Scientist: This site on an arthropod riboflavin kinase mixes greasy side chains with charged ones and exposed backbone. How does a nanobody cover it without stranding polar groups away from water?

The target is: MPNRMFSSVLPYFCSGPVCRGFGRGSKDLGCPTANFDYRVIEALPSELDCGIYYGFASVEGFEGVHKAVLSIGWNPYYKNDKKSVETHILHDFGTDFYGRAMKLVMLGHIRPERDFPSLEALIEEIQNDIRVAGEKLDLGEFQSFRTHPFFTEDGKGNS

The starting binder is: EVQLVESGGGLVQPGRSLTLSCAASGFTFGLLVDGWYRQAPGKQRELVAAIAWVLKAYADSVKGRFTISRDNAKNSIYLQMNSLRPEDTALYYCARLDVLDEDQEPVWGQGTQVTVSS

Structure prediction before any mutation:
């Protein structure tokens, strides 16, 4: 079956509160993932397959729009019905930010999910994915997204 | 500070299954590699499986039989162990490490015993 992760679905913009897990991952909890609530997850296009992506993110109450690397994977309690988005923002906020709104634009895809032969190989690949994401996000075609109106309060323009 | 607590161990017959759970408490928003390790009597502790993002690693001896998974909403890590063999008998530990913090020592749990015998 052809890979349905095409440029037609990226860039993809999403926002929602950063969730603190309650251990159950049900709709009764309202927050089935650690990063976004279930409404953000349910709205994800099916073309955003599991894998590693890069983009920019901002967090309510903190300055700046930062590089981000993220994974899309399957939620263990909602197999085949729900994905999860785990976002790593390449910035040290100095504190947790659970409950704050996060805005994320996904700009590119690095790789699908895969298994590795060792812990060392896994760590090396993660570090390489971060390096690749950083290099890609320095390109002019992506840098303009740092000032995109999406990152201003309420999605209003920068002007 | 993160604390890790394992559960789900026990005595089982060969060929049966167990699911180990590791509950993490405390906050980290780093890029986390979580893993399951085991130590059999008289042997050194060895990696069983590791997970970060959607990326996974397995020891050769458990490939195809064990599956690691992680639920960030529950701050929990799981090890599904199928087709258990006597050589899987060990004390199983979970561990957590931030990939980007070179100076951080892994955080370890206290372990849960798995015994496979007929």
């Amino acid at each position: 079956m052809p890979n349905r992760m095409f440029s037609s679905v990226l860039p993809y913009f999403c926002s929602g509160p950063v969730c603190r897990g309650f251990g159950r991952g049900s709709k009764d909890l309202g927050c089935p993932t650690a990063n976004f609530d279930y409404r953000v997850i349910e709205a994800l296009p099916s073309e955003l397959d599991c894998g590693i992506y890069y983009g920019f993110a901002s967090v309510e109450g903190f300055e700046g729009v930062h590089k981000a690397v993220l994974s899309i994977g399957w939620n263990p309690y909602y197999k085949n019905d729900k994905k999860s988005v785990e976002t790593h923002i390449l910035h040290d906020f100095g504190t947790d930010f659970y409950g704050r709104a996060m805005k994320l634009v996904m700009l590119g895809h690095i790789r699908p999910e895969r298994d590795f032969p060792s812990l060392e190989a896994l760590i090396e690949e993660i570090q390489n994915d971060i390096r690749v994401a950083g290099e890609k996000l320095d390109l002019g075609e992506f840098q303009s997204f740092r000032t995109h109106p999406f990152f201003t309060e309420d999605g209003k323009g920068n002007s | 500070e993160v604390q890790l607590v394992e559960s789900g161990g026990g005595l089982v017959q060969p060929g049966r299954s167990l699911t180990l759970s590791c509950a993490a408490s405390g906050f980290t928003f780093g890029l986390l590699v979580d893993g399951w390790y085991r130590q059999a009597p008289g042997k050194q502790r060895e990696l069983v499986a590791a997970i970060a993002w959607v990326l996974k690693a397995y020891a050769d001896s458990v490939k195809g039989r064990f599956t690691i998974s992680r639920d960030n909403a529950k701050n929990s890590i799981y090890l599904q162990m199928n087709s258990l063999r006597p050589e899987d008998t060990a004390l199983y530990y979970c561990a957590r490490l931030d990939v980007l913090d070179e100076d951080q020592e892994p955080v370890w749990g206290q372990g849960t015993q798995v015994t496979v015998s007929s």

Colleague: We can compare changes with the reference, the best design so far. All structures and outcomes come from computed models, not measurements. Numbering is sequential along each chain.

Scientist: The first round makes L55→F and K56→Q in the binder's CDR2. L55 touches target R111, F116, L122 and I126, while K56 pairs backbones with F116. What happens?

Colleague: The rank is essentially unchanged, so the reference stays. F55 moves to target G51, I52, S71 and E113, and Q56 trades the backbone bond for contact with target P76.

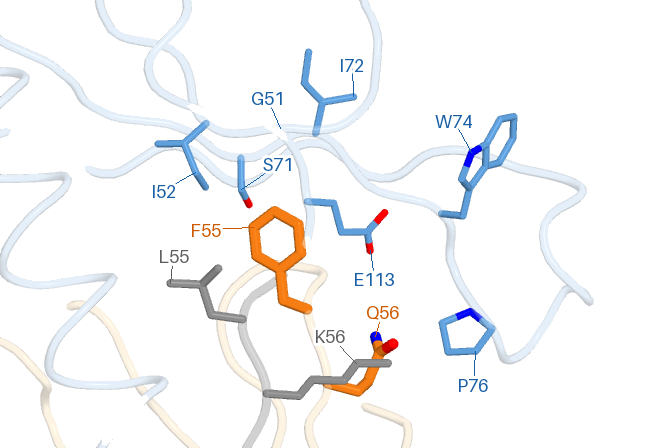
L55→F and K56→Q near target I52, S71 and P76, with old side chains gray, new ones orange and target residues blue. Only one of the repeated predictions is pictured each time, with dashes for its possible hydrogen bonds; the text goes by what most predictions agree on, which may be fewer bonds.

Scientist: What about F29→P in CDR1 and L55→D? F29 has no lasting contact, and L55 has its original neighbours.

Colleague: This ranks higher and becomes the reference. D55 forms a salt bridge with target R111, and both D55 and binder K56 hydrogen-bond to the target's R114 backbone. P29 stays unengaged, so these polar links are the likelier cause, though neither change is isolated.

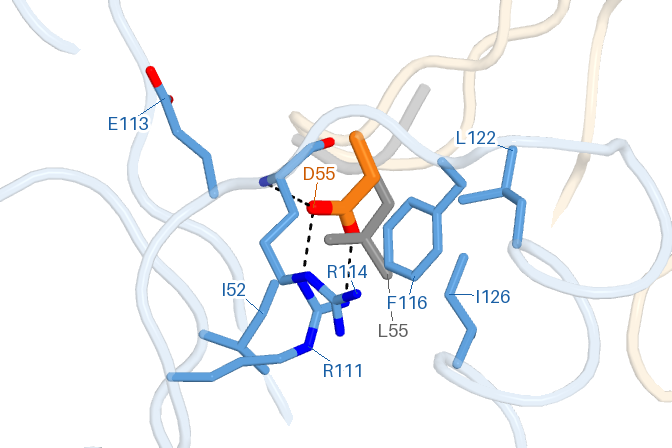
L55→D beside target R111, R114 and F116.

Scientist: Next come F27→Y and T28→M in CDR1. F27 rests against target R24, and T28 grazes target C31 and P32.

Colleague: It ranks about level, and neither is kept. Both new residues only skim the target around P32, probably too loosely to matter.

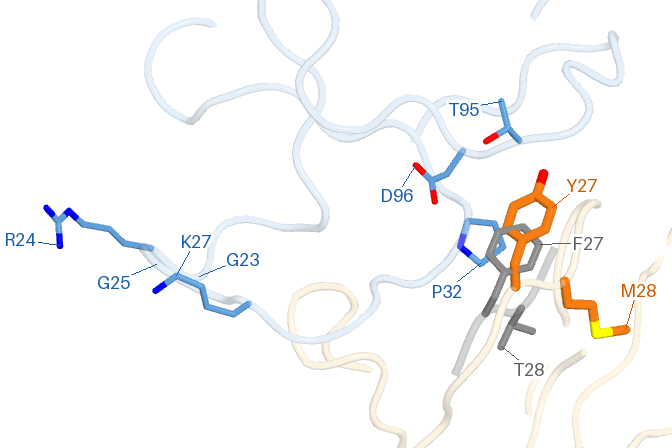
F27→Y and T28→M near target R24, P32 and D96.

Scientist: And A52→V with W53→F in CDR2? A52 touches target L122, while W53 spans target I52, V69, S71, E86, I126 and D129.

Colleague: Predicted affinity is higher, and both carry forward. V52 adds target I126, while F53 leaves I126 and D129 and gains target L70 and H88. The smaller ring may fit the target's strands better while valine covers the helix.

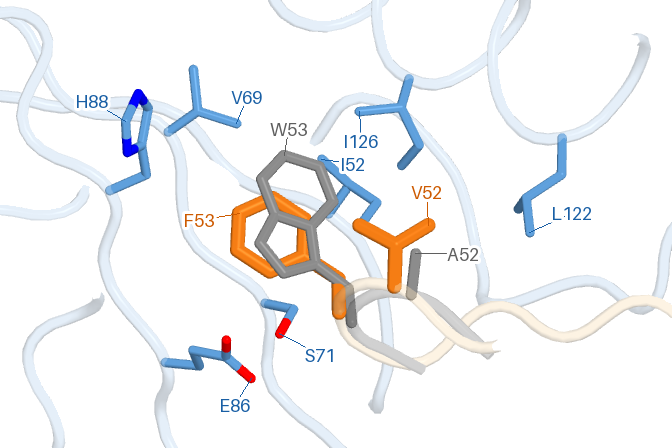
W53→F and A52→V among target V69, H88, L122 and I126.

Scientist: Then T28→S and D55→N? T28 brushes target P32. D55 engages target R111, R114, F116 and L122, but lies near the similarly charged D129.

Colleague: That ranks lower. S28 still brushes P32. N55 hydrogen-bonds to R111 in place of the salt bridge, and binder K56 loses its bond to R114. The negative charge seems worth having despite D129.

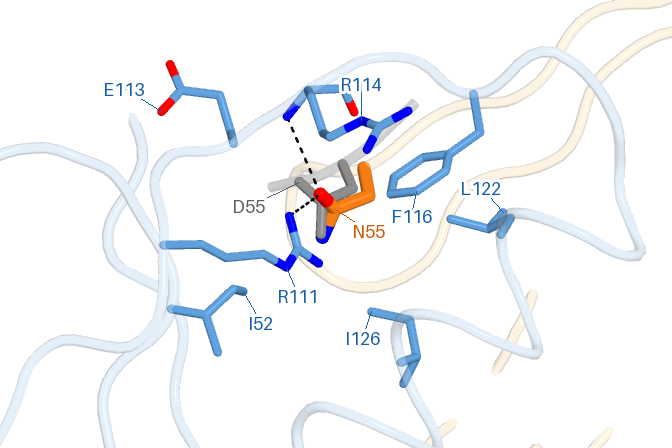
D55→N beside target R111 and R114.

Scientist: How do F27→I, F53→N and A57→S fare? F27 now touches target L29 and P32, F53 covers the strands, and A57 meets target F116 and S118.

Colleague: They rank far worse. S57 gains hydrogen bonds to the target backbone, but I27 retains only L29, and N53 only target S71. Losing F53's broad coverage probably outweighs the new bonds.

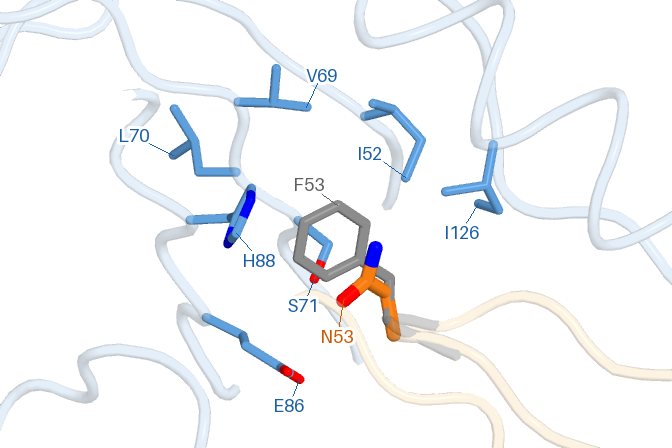
F53→N near target I52, V69 and S71.

Scientist: Take L31→R in CDR1 with F53→S. Both old residues touch target H88, and F53 also covers the adjoining strands.

Colleague: Predicted affinity is much lower. R31 keeps H88 and adds target I126, and S53 hydrogen-bonds to target S71 and E86. Such bonds compete with water and apparently cannot replace the ring.

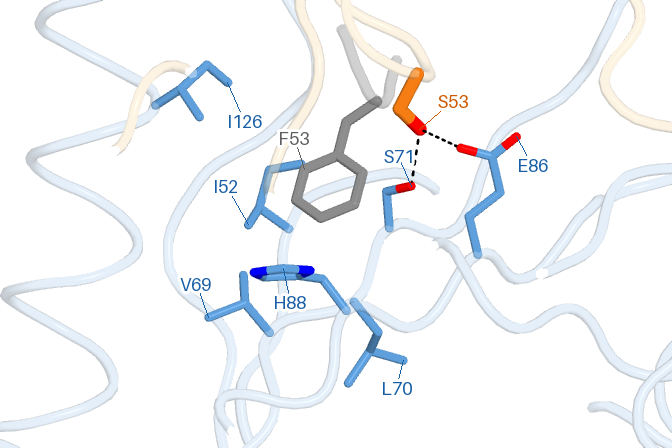
F53→S near target S71, E86 and H88.

Scientist: Suppose V52→A, F53→W and E102→R come together. V52 touches target L122 and I126, F53 lies on the strands, and E102 in CDR3 grazes target Q127.

Colleague: The design ranks worse. A52 loses I126, W53 exchanges target L70 and H88 for I126 and D129, and R102 remains peripheral. That suggests valine and phenylalanine fit better as a pair.

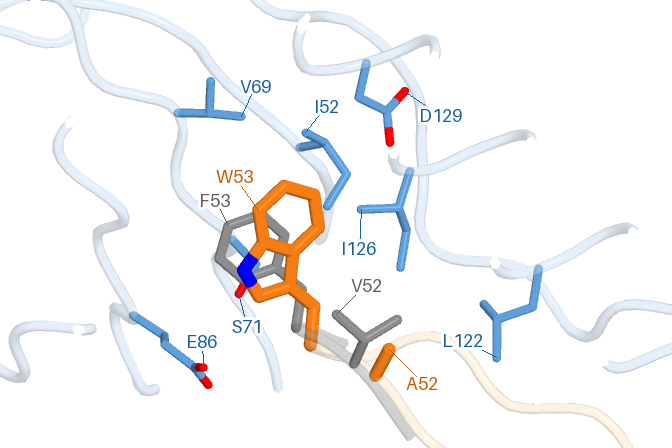
F53→W and V52→A among target L122, I126 and D129.

Scientist: What of F27→G, P29→E and G30→P? F27 leans on target L29 and P32, P29 has no regular partner, and binder G30 skims target P32, T33 and H88.

Colleague: Together they rank lower. All three new residues make only glancing contacts. Losing the ring or altering the loop's flexibility could be responsible.

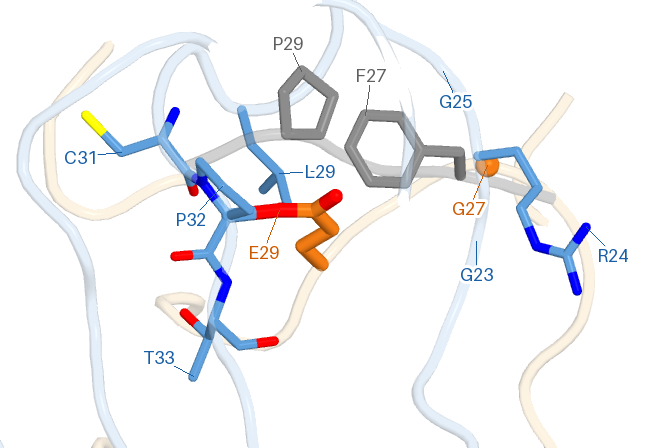
F27→G and P29→E near target R24, L29 and P32.

Scientist: Now V54→K and D55→I. V54 touches target S71 and E113, and D55 pairs with target R111.

Colleague: This ranks far lower. K54 makes only faint contacts. I55 touches target F116 and L122 but cannot pair with R111, and binder K56 loses both backbone bonds. CDR2 probably loses its polar anchoring.

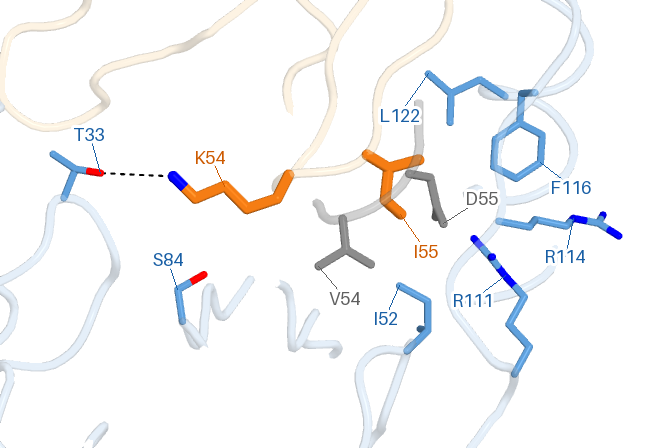
D55→I and V54→K near target R111, R114 and F116.

Scientist: How about F27→V and F53→I, replacing the rings on target L29 and P32 and on the strands?

Colleague: Predicted affinity is far lower. V27 only grazes the target, and I53 keeps just target S71. Hydrophobicity alone seems insufficient at 53, where a flat ring reaches further.

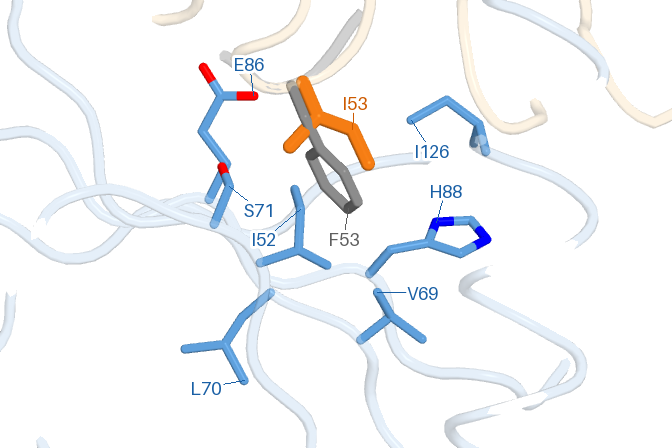
F53→I near target V69, L70 and S71.

Scientist: And V54→S, with L100→E and E102→T in CDR3? V54 meets target S71 and E113, L100 touches target I130, and E102 brushes target Q127.

Colleague: The trio ranks better and becomes the reference. S54 keeps E113, E100 keeps I130 while hydrogen-bonding to target H88, and T102 settles against target I123. The CDR3 gains may explain this, but no change is tested alone.

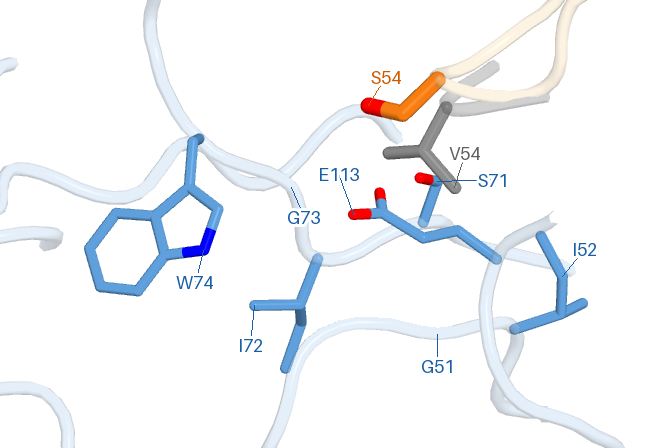
V54→S beside target S71 and E113.

Scientist: Consider F53→R, L97→I and V99→I. F53 covers the strands, while in CDR3, L97 has no lasting contact and V99 engages target I123, I126 and Q127.

Colleague: That ranks much worse. R53 forms a salt bridge with target D129 but approaches the positive R111 and abandons target I52, V69 and L70, probably a poor exchange. I97 stays unengaged, and I99 loses the hydrogen bond to Q127.

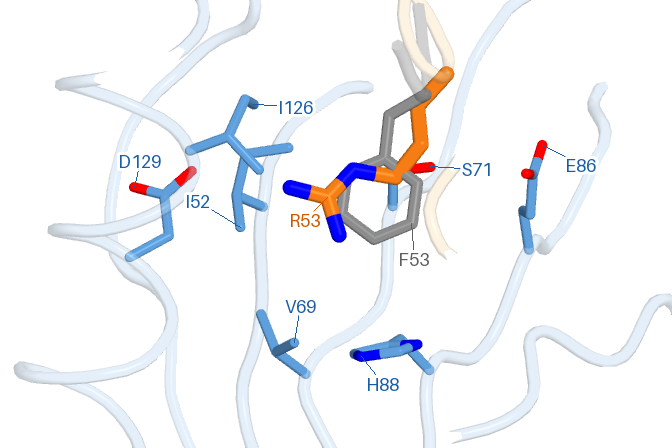
F53→R among target I52, V69 and D129.

Scientist: What follows from L31→V and K56→Q? L31 touches target H88, and K56 pairs backbones with target R114 and F116.

Colleague: It ranks lower. Those contacts survive, so the cost may be indirect: binder F53 loses target V69 and L70, and binder E100 loses its bond to H88.

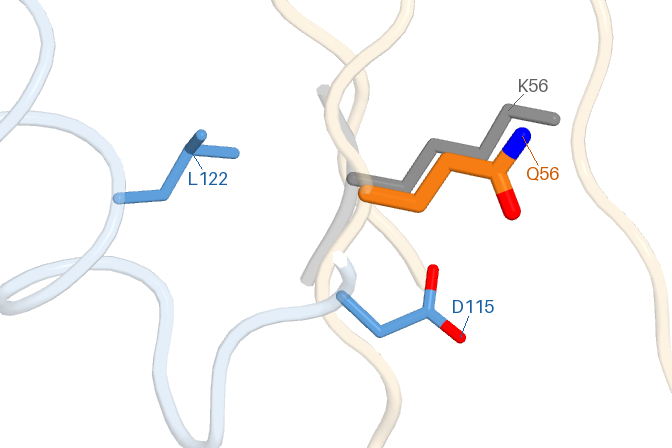
K56→Q near target D115 and L122.

Scientist: And F53→V with D55→N, at the strands and the salt bridge to target R111?

Colleague: The pair ranks far worse. V53 reaches only target S71 and E86, while N55 hydrogen-bonds to R111 but loses target R114. Both anchors appear compromised.

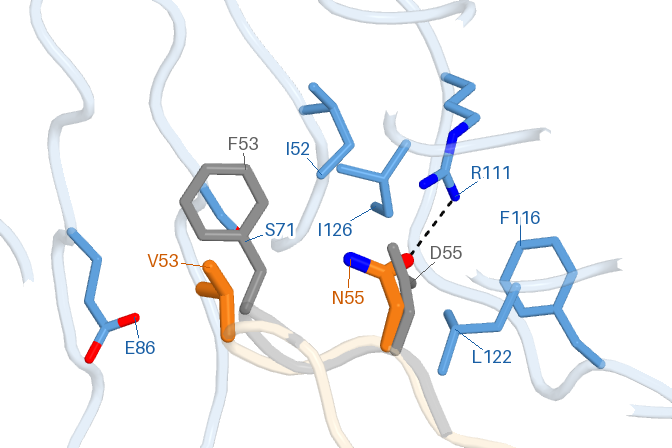
D55→N and F53→V near target S71, E86 and R111.

Scientist: Then V52→A and D55→L? V52 touches target L122 and I126, and D55 engages target R111, R114 and F116.

Colleague: Predicted affinity is lower. A52 scarcely reaches the helix. L55 touches target E113, F116, L122 and I126, which may partly offset the missing salt bridge and R114 bonds.

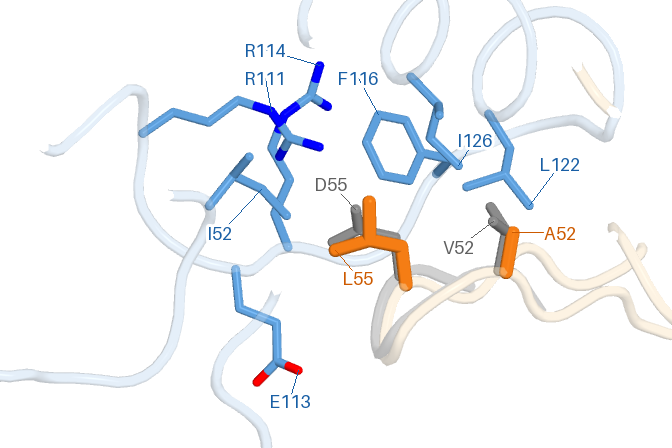
D55→L and V52→A among target R111, L122 and I126.

Scientist: What about G26→A in CDR1 and D55→R? G26 skims target K27 and D28, and D55 pairs with target R111.

Colleague: This ranks much lower. The binder shifts, A26 has no regular contact, and R55 lies against target I52, E113 and F116 without the salt bridge. Repulsion from R111 plausibly contributes.

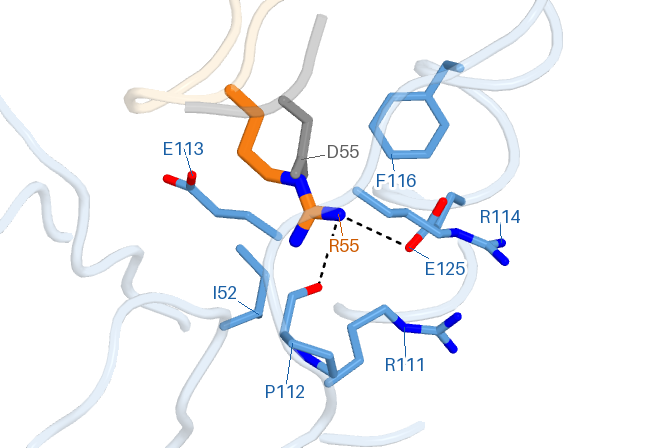
D55→R near target R111, E113 and F116.

Scientist: Which design is best overall?

Colleague: The one carrying F29→P, A52→V, W53→F, V54→S, L55→D, L100→E and E102→T. It ranks far better than the start, with a confidently predicted interface.

Its sequence is: EVQLVESGGGLVQPGRSLTLSCAASGFTPGLLVDGWYRQAPGKQRELVAAIVFSDKAYADSVKGRFTISRDNAKNSIYLQMNSLRPEDTALYYCARLDVEDTDQEPVWGQGTQVTVSS

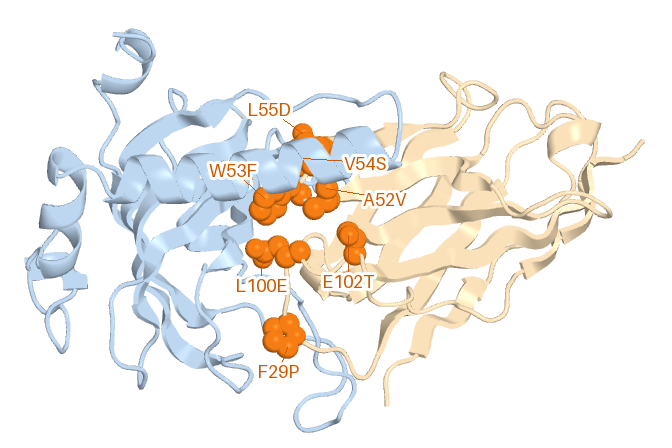
The final complex, with target pale blue, binder pale orange and side chains that differ from the start as orange spheres.

Scientist: So what does this target want?

Colleague: The predictions favor two CDR2 anchors: phenylalanine at 53, across target I52, V69 and L70, and aspartate at 55, opposite target R111. Around them, they favor valine at 52 against the helix, K56's backbone paired with target R114 and F116, and a CDR3 whose V99, E100 and T102 follow the helix and reach target H88. Because changes come in groups, individual credit is inferred. The models argue against small, aliphatic or positively charged residues at 53, neutral or positive ones at 55, and gaining polar bonds at the expense of the ring's coverage.